Designing a minibinder against a Pedobacter single-stranded DNA-binding protein

The target was single-stranded DNA-binding protein from Pedobacter.

Target sequence: MKNSKNSLQLVGFAGSDPKIFNLESGKRMAKLSIAVNDSYRDSEGKSKTHWFDLIFWNNKMSLVEDIVKKGTKFSIKGSLTTQTFTDKDQKTVTKTAIVVNHLEIVSPEQEEE

Starting binder: SYDFNSIEELETLFEEILQKVRTNKLSWDDYEFIQMVMRFAVQEYLDDNDDMSDDERRQAERMYQQFVSEIQRVFREQQRKRSSQ

A model of the two together, with the target as the first chain:
């Protein structure tokens, strides 16, 4: 697929309820963090958790708004985006987020390996 | 994705975002989210309009940078006021 240079899929848990941003025109956007656990466990039996930021655009709000709550297990497909900012200490910070184009709730039956 | 067919639609979005920044107390996380949204929006506009001239492409990038600069200025001023307490 010639347009698939930037594509990913993750399965994880919602870190919080989605935060909704409403603009005066009625456009809406959402942010949400996803917690992804490694399948590998360390010597103490613990797995690492990786946190990623998700972005949902106006036409993708139906994927998240009434479906995802803190602790919901879900799958996403999306693409990476990056932006560089200057923080309050005048340090350059680069952040990466995932723009979501597809989301599915993971049912209990789908949680089996 | 957004379907942006004109630079005016993109500019309108950025103006609405800037107004949101001016009228609300934003967290550091909100500020980062907004800038990520803006970068993605300008890239989607460029991708949706791949037959545009070099001048049109440069215009969109200049507009994006102008809005990013103003948003950064407003947010930094807001953070200064909070930290001066």
């Amino acid at each position: 697929m010639k347009n698939s240079k930037n594509s990913l899929q993750l399965v994880g848990f919602a870190g919080s309820d989605p935060k909704i941003f409403n603009l005066e025109s009625g456009k809406r956007m959402a942010k949400l963090s996803i917690a992804v656990n490694d399948s590998y466990r360390d010597s103490e039996g613990k797995s690492k958790t990786h946190w990623f930021d998700l972005i949902f655009w106006n036409n993708k709000m139906s994927l998240v708004e009434d479906i995802v709550k803190k602790g919901t297990k879900f799958s996403i497909k999306g693409s990476l985006t990056t932006q560089t900012f200057t923080d309050k200490d005048q340090k350059t910070v680069t952040k990466t987020a995932i723009v979501v184009n597809h989301l599915e709730i993971v049912s209990p039956e789908q949680e089996e390996e | 994705s957004y379907d942006f067919n004109s630079i005016e639609e993109l500019e309108t979005l950025f103006e609405e975002i800037l107004q949101k920044v001016r009228t609300n107390k934003l967290s550091w996380d909100d500020y980062e989210f907004i800038q990520m949204v803006m970068r993605f929006a300008v890239q989607e506009y460029l991708d949706d309009n791949d037959d545009m001239s070099d001048d049109e492409r440069r215009q969109a990038e200049r507009m994006y940078q102008q809005f990013v600069s103003e948003i950064q200025r407003v947010f930094r001023e807001q953070q200064r006021k909070r930290s001066s307490q």

All structures, and all judgments of whether a change raised, lowered or preserved binding, were computed rather than measured.

The first variant carried A41->L in helix 2, where alanine had no lasting target contact. With this substitution, the modelled complex seemed more tightly bound. Leucine reached the target's W57, probably covering a nonpolar surface that alanine was too short to meet. This design became the template, the running best on which variants were built.

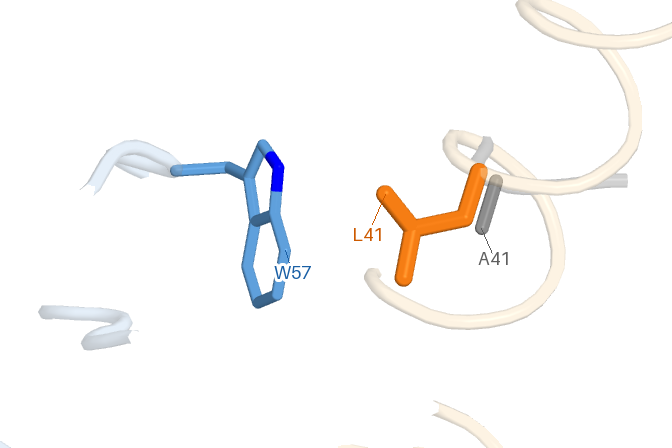
A41->L beside target W57, with the old side chain gray, the new one orange and the target's residue blue. Dashes in these pictures mark polar contacts in a single prediction; the text goes by what most predictions agree on, which may be fewer bonds.

Next came D3->S in the opening loop and D30->E in helix 2. D3 had hydrogen-bonded to target W57, while D30 had touched target F21 and formed salt bridges with K19 and K31. The pair probably left the binder holding less tightly, according to the prediction. Serine made no stable contact, and the longer glutamate lost the K31 bridge. Either loss could have been responsible.

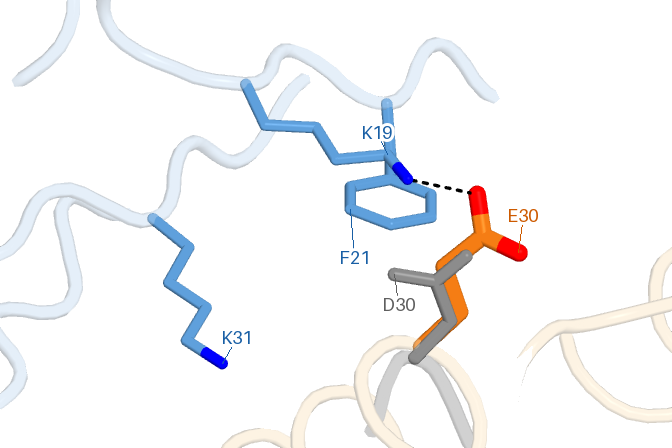
D30->E with target K19, F21 and K31.

L41->Y replaced the leucine resting on target W57. Put simply, it was predicted to make the binder stick far less tightly. Tyrosine still touched W57, but binder L13 lost contact with that tryptophan and binder D3 lost its hydrogen bond to it. The larger ring may have crowded the site, and leucine stayed.

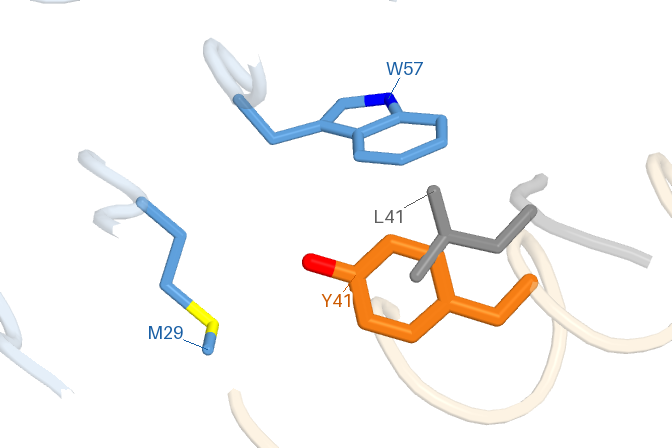
L41->Y with target M29 and W57.

M36->F and D48->N both lay in helix 2. M36 had nestled among target strand residues including I55, Q83, F85 and A97, while D48 had no regular partner. When they were introduced into the template, predicted binding declined. Phenylalanine lost F85, and binder F40 came off target W57. A rigid ring may have fitted less well than flexible methionine.

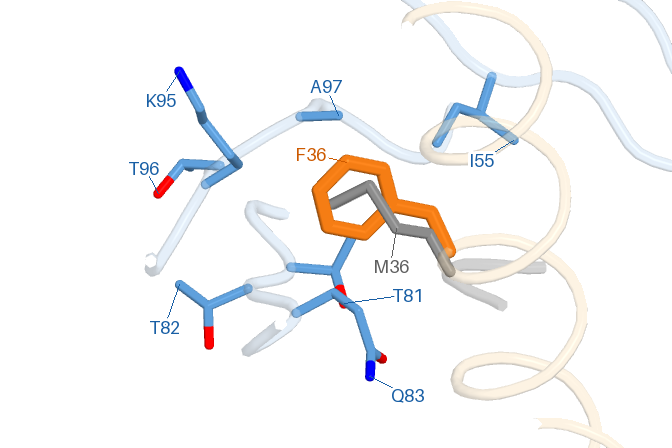
M36->F with target residues including I55, Q83, K95 and A97.

Another variant combined F40->L in helix 2 with R76->E in helix 3. F40 had lain against target W57 and V99, and R76 had only grazed target T86. The pair appeared to improve computed binding. Leucine met target I55 and V99, glutamate made no lasting contact, and binder Y2 settled against W57 with a backbone hydrogen bond. The smaller leucine may have made room, though neither substitution was tested alone. Both entered the template.

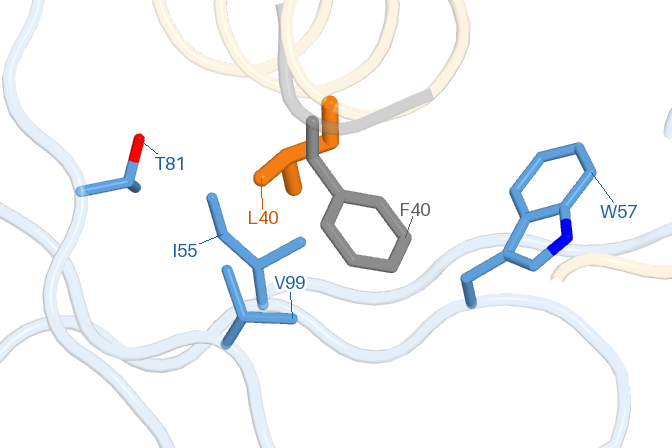
F40->L with target I55, W57, T81 and V99.

Y2->R and D30->W replaced that loop tyrosine on target W57 and the aspartate bridging target K19 and K31. With both, the predicted complex seemed far more loosely bound. Arginine found no stable partner, and tryptophan lay against the lysines and F21 without offering a negative charge. Losing the tyrosine's hold, the salt bridges or both likely explained the drop.

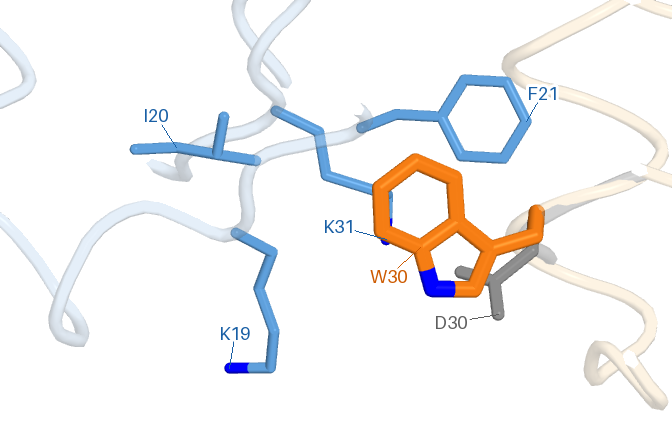
D30->W with target K19, I20, F21 and K31.

D30->W was also paired with W28->E, which removed a helix 2 tryptophan touching target D87 and K88. Probably, this left the modelled binder gripping far less tightly. Glutamate made no lasting contact, W30 touched target K19 and F21 without salt bridges, and the binder shifted position. Besides the lost bridges, placing an acid near D87 may have hurt.

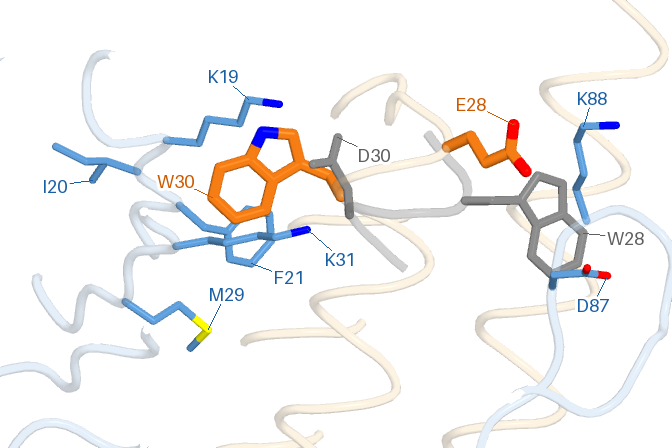
D30->W and W28->E with target residues including K19, F21, K31, D87 and K88.

M36->F and L40->F replaced the methionine among the target's strands and the leucine on target I55 and V99. In short, the binder was expected to stick less tightly. Both rings found contacts, including target T81 and Q83, but binder Y2 and D3 lost backbone hydrogen bonds to target W57 and K27. The added bulk may have disturbed the opening loop.

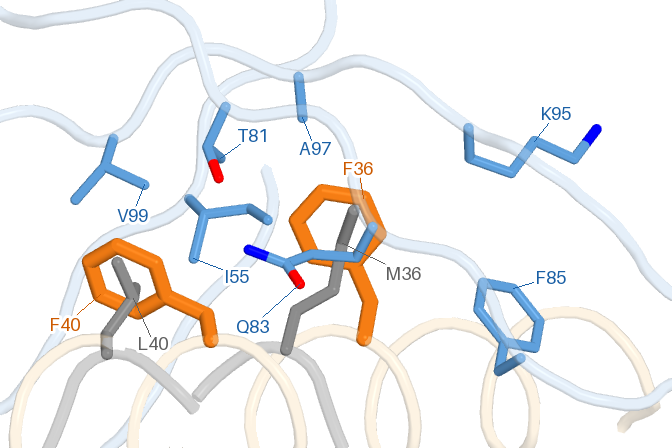
M36->F and L40->F with target residues including I55, T81, Q83 and V99.

K20->I in helix 1 came with E32->M in helix 2. K20 had hydrogen-bonded to the backbone of target N22, and E32 had touched target F85 and formed a salt bridge with K95. When the pair was introduced, predicted binding improved. Isoleucine lay against target F21 and L23, methionine kept contact with F85 and K95, and binder L26 reached F21. Nonpolar contact apparently outweighed the lost polar bonds, though each substitution's share was unknown. Both were carried forward.

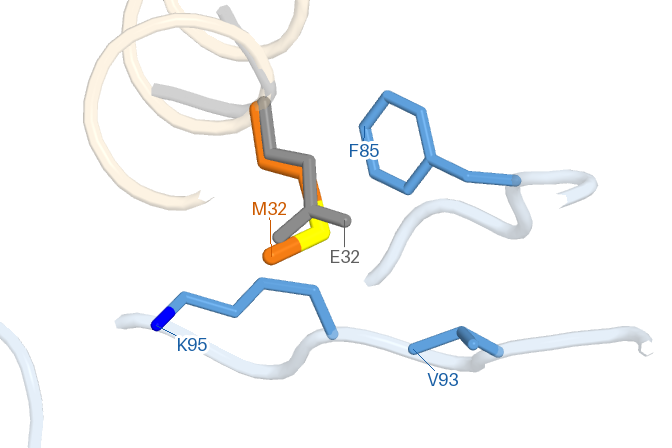
E32->M with target F85, V93 and K95.

I34->L altered a helix 2 residue resting on target M29, and Y64->H a helix 3 residue brushing target Q83. Together they appeared to impair computed binding. Leucine traded M29 for target F21, and histidine had no stable contact. Binder Y2 lost its hydrogen bond to target W57 and binder L13 came off that ring, which may account for the decline.

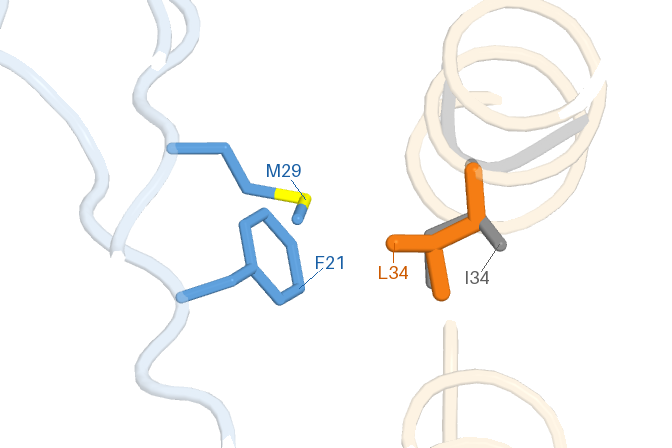
I34->L with target F21 and M29.

I34->L was then combined with Q35->M, whose glutamine had leaned on target F85. With these substitutions, the modelled complex seemed about as tightly bound, so the template stood. Leucine touched both target F21 and M29, and methionine kept F85. This suggested that leucine was tolerable here, and that the previous decline may have involved Y64->H.

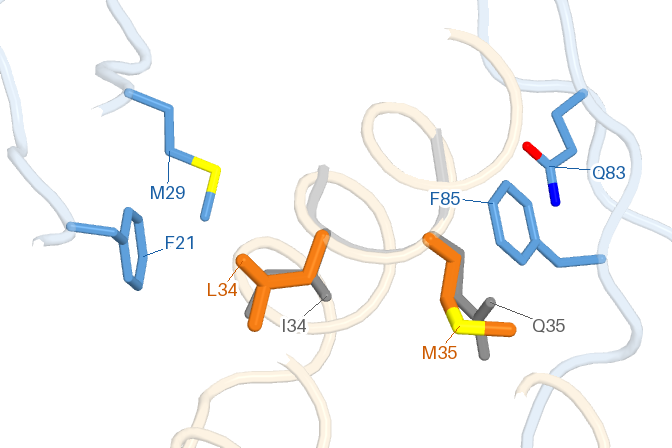
Q35->M and I34->L with target F21, M29, Q83 and F85.

V68->I changed a helix 3 valine with no regular target contact. By the prediction, it probably left the binder holding about as tightly. Isoleucine did not reach the target either, which likely explained the lack of effect. It was not kept.

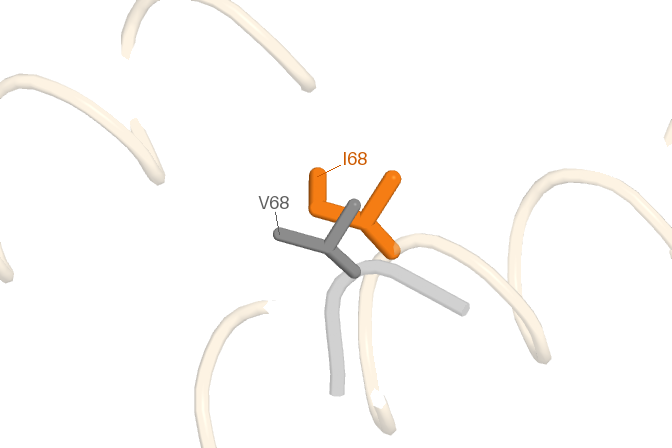
V68->I, with no target residue close enough to be drawn.

D29->S removed a helix 2 aspartate that formed salt bridges with target K31 and K95 but sat near the like-charged target D53. Put simply, the binder was predicted to stick much as before. Serine hydrogen-bonded to K31, and relief from repulsion may have offset the lost attraction. The template retained aspartate.

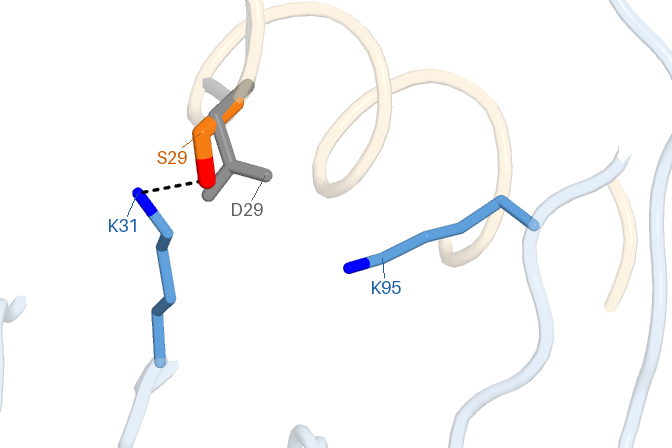
D29->S with target K31 and K95.

I34->M and E44->D, both in helix 2, replaced the isoleucine on target M29 and a glutamate salt-bridged to target K2. When they were introduced, computed binding held roughly steady. Methionine added contact with target F21, while the shorter aspartate lost K2. Gains and losses may have cancelled, and neither was adopted.

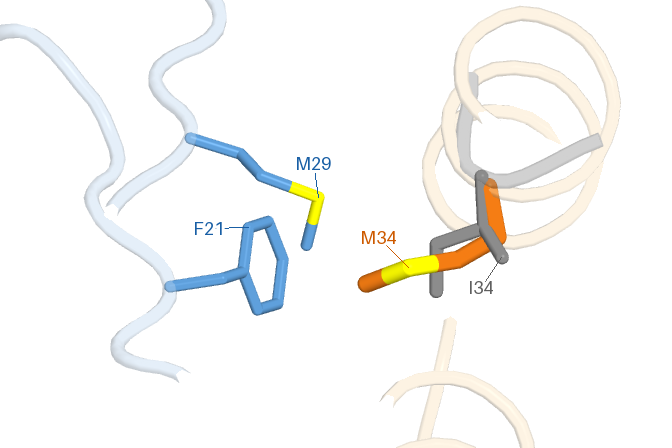
I34->M with target F21 and M29.

I17->A and I20->V shortened helix 1 side chains that had covered target L23, along with M29 and F21 respectively. They appeared to have little effect on predicted binding and were not kept. Both new residues only skimmed the target, so the contacts did not readily explain this tolerance.

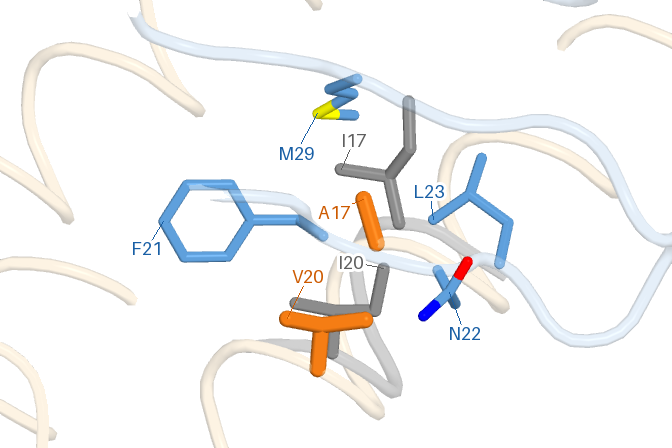
I20->V and I17->A with target F21, N22, L23 and M29.

D30->I and F33->L replaced the aspartate bridging target K19 and K31 and a helix 2 ring seated among target F21, M29, A30, K31 and I55. With both, the modelled complex seemed far more loosely bound. Isoleucine kept only F21, leucine kept only M29 and I55, and the binder moved on the target. Losing charge pairing and broad ring contact together probably unseated the helix.

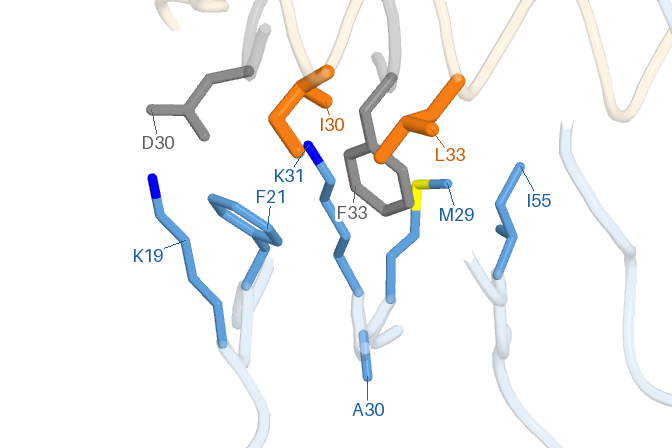
F33->L and D30->I with target K19, F21, M29, A30, K31 and I55.

The best design overall carried K20->I, E32->M, F40->L, A41->L and R76->E. It was predicted to bind far better than the starting binder, with a confidently modelled interface.

Final binder: SYDFNSIEELETLFEEILQIVRTNKLSWDDYMFIQMVMRLLVQEYLDDNDDMSDDERRQAERMYQQFVSEIQRVFEEQQRKRSSQ

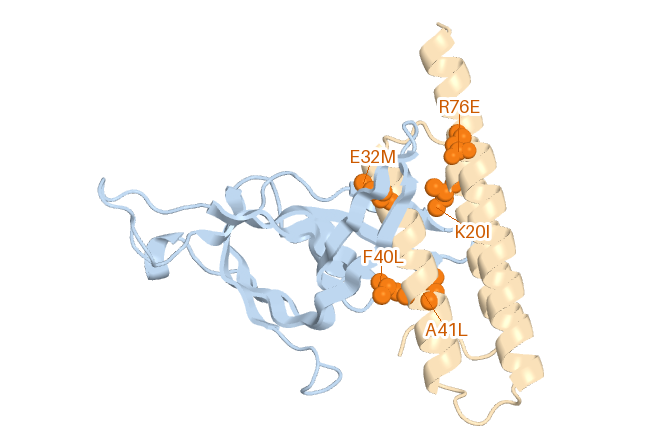
The final complex, with the target pale blue, the binder pale orange and side chains that differ from the start as orange spheres.

Against this target, the predictions favored a binder that laid a mostly nonpolar face of helix 2 across the strands. That meant an aromatic ring at binder position 33, flexible methionine at 36, and leucines at 40 and 41, with L41 joining Y2 and L13 around target W57. Nonpolar residues at binder positions 20 and 32 helped as a pair. At position 30 they favored aspartate, bridging target K19 and K31: every variant replacing it fared worse, although each also carried another substitution.

Binder positions 17, 20, 29, 34, 35 and 68 tolerated some change. The predictions argued against tyrosine at 41 and, on the evidence of paired substitutions, against phenylalanine at 36 or 40 and charged replacements for Y2 or W28.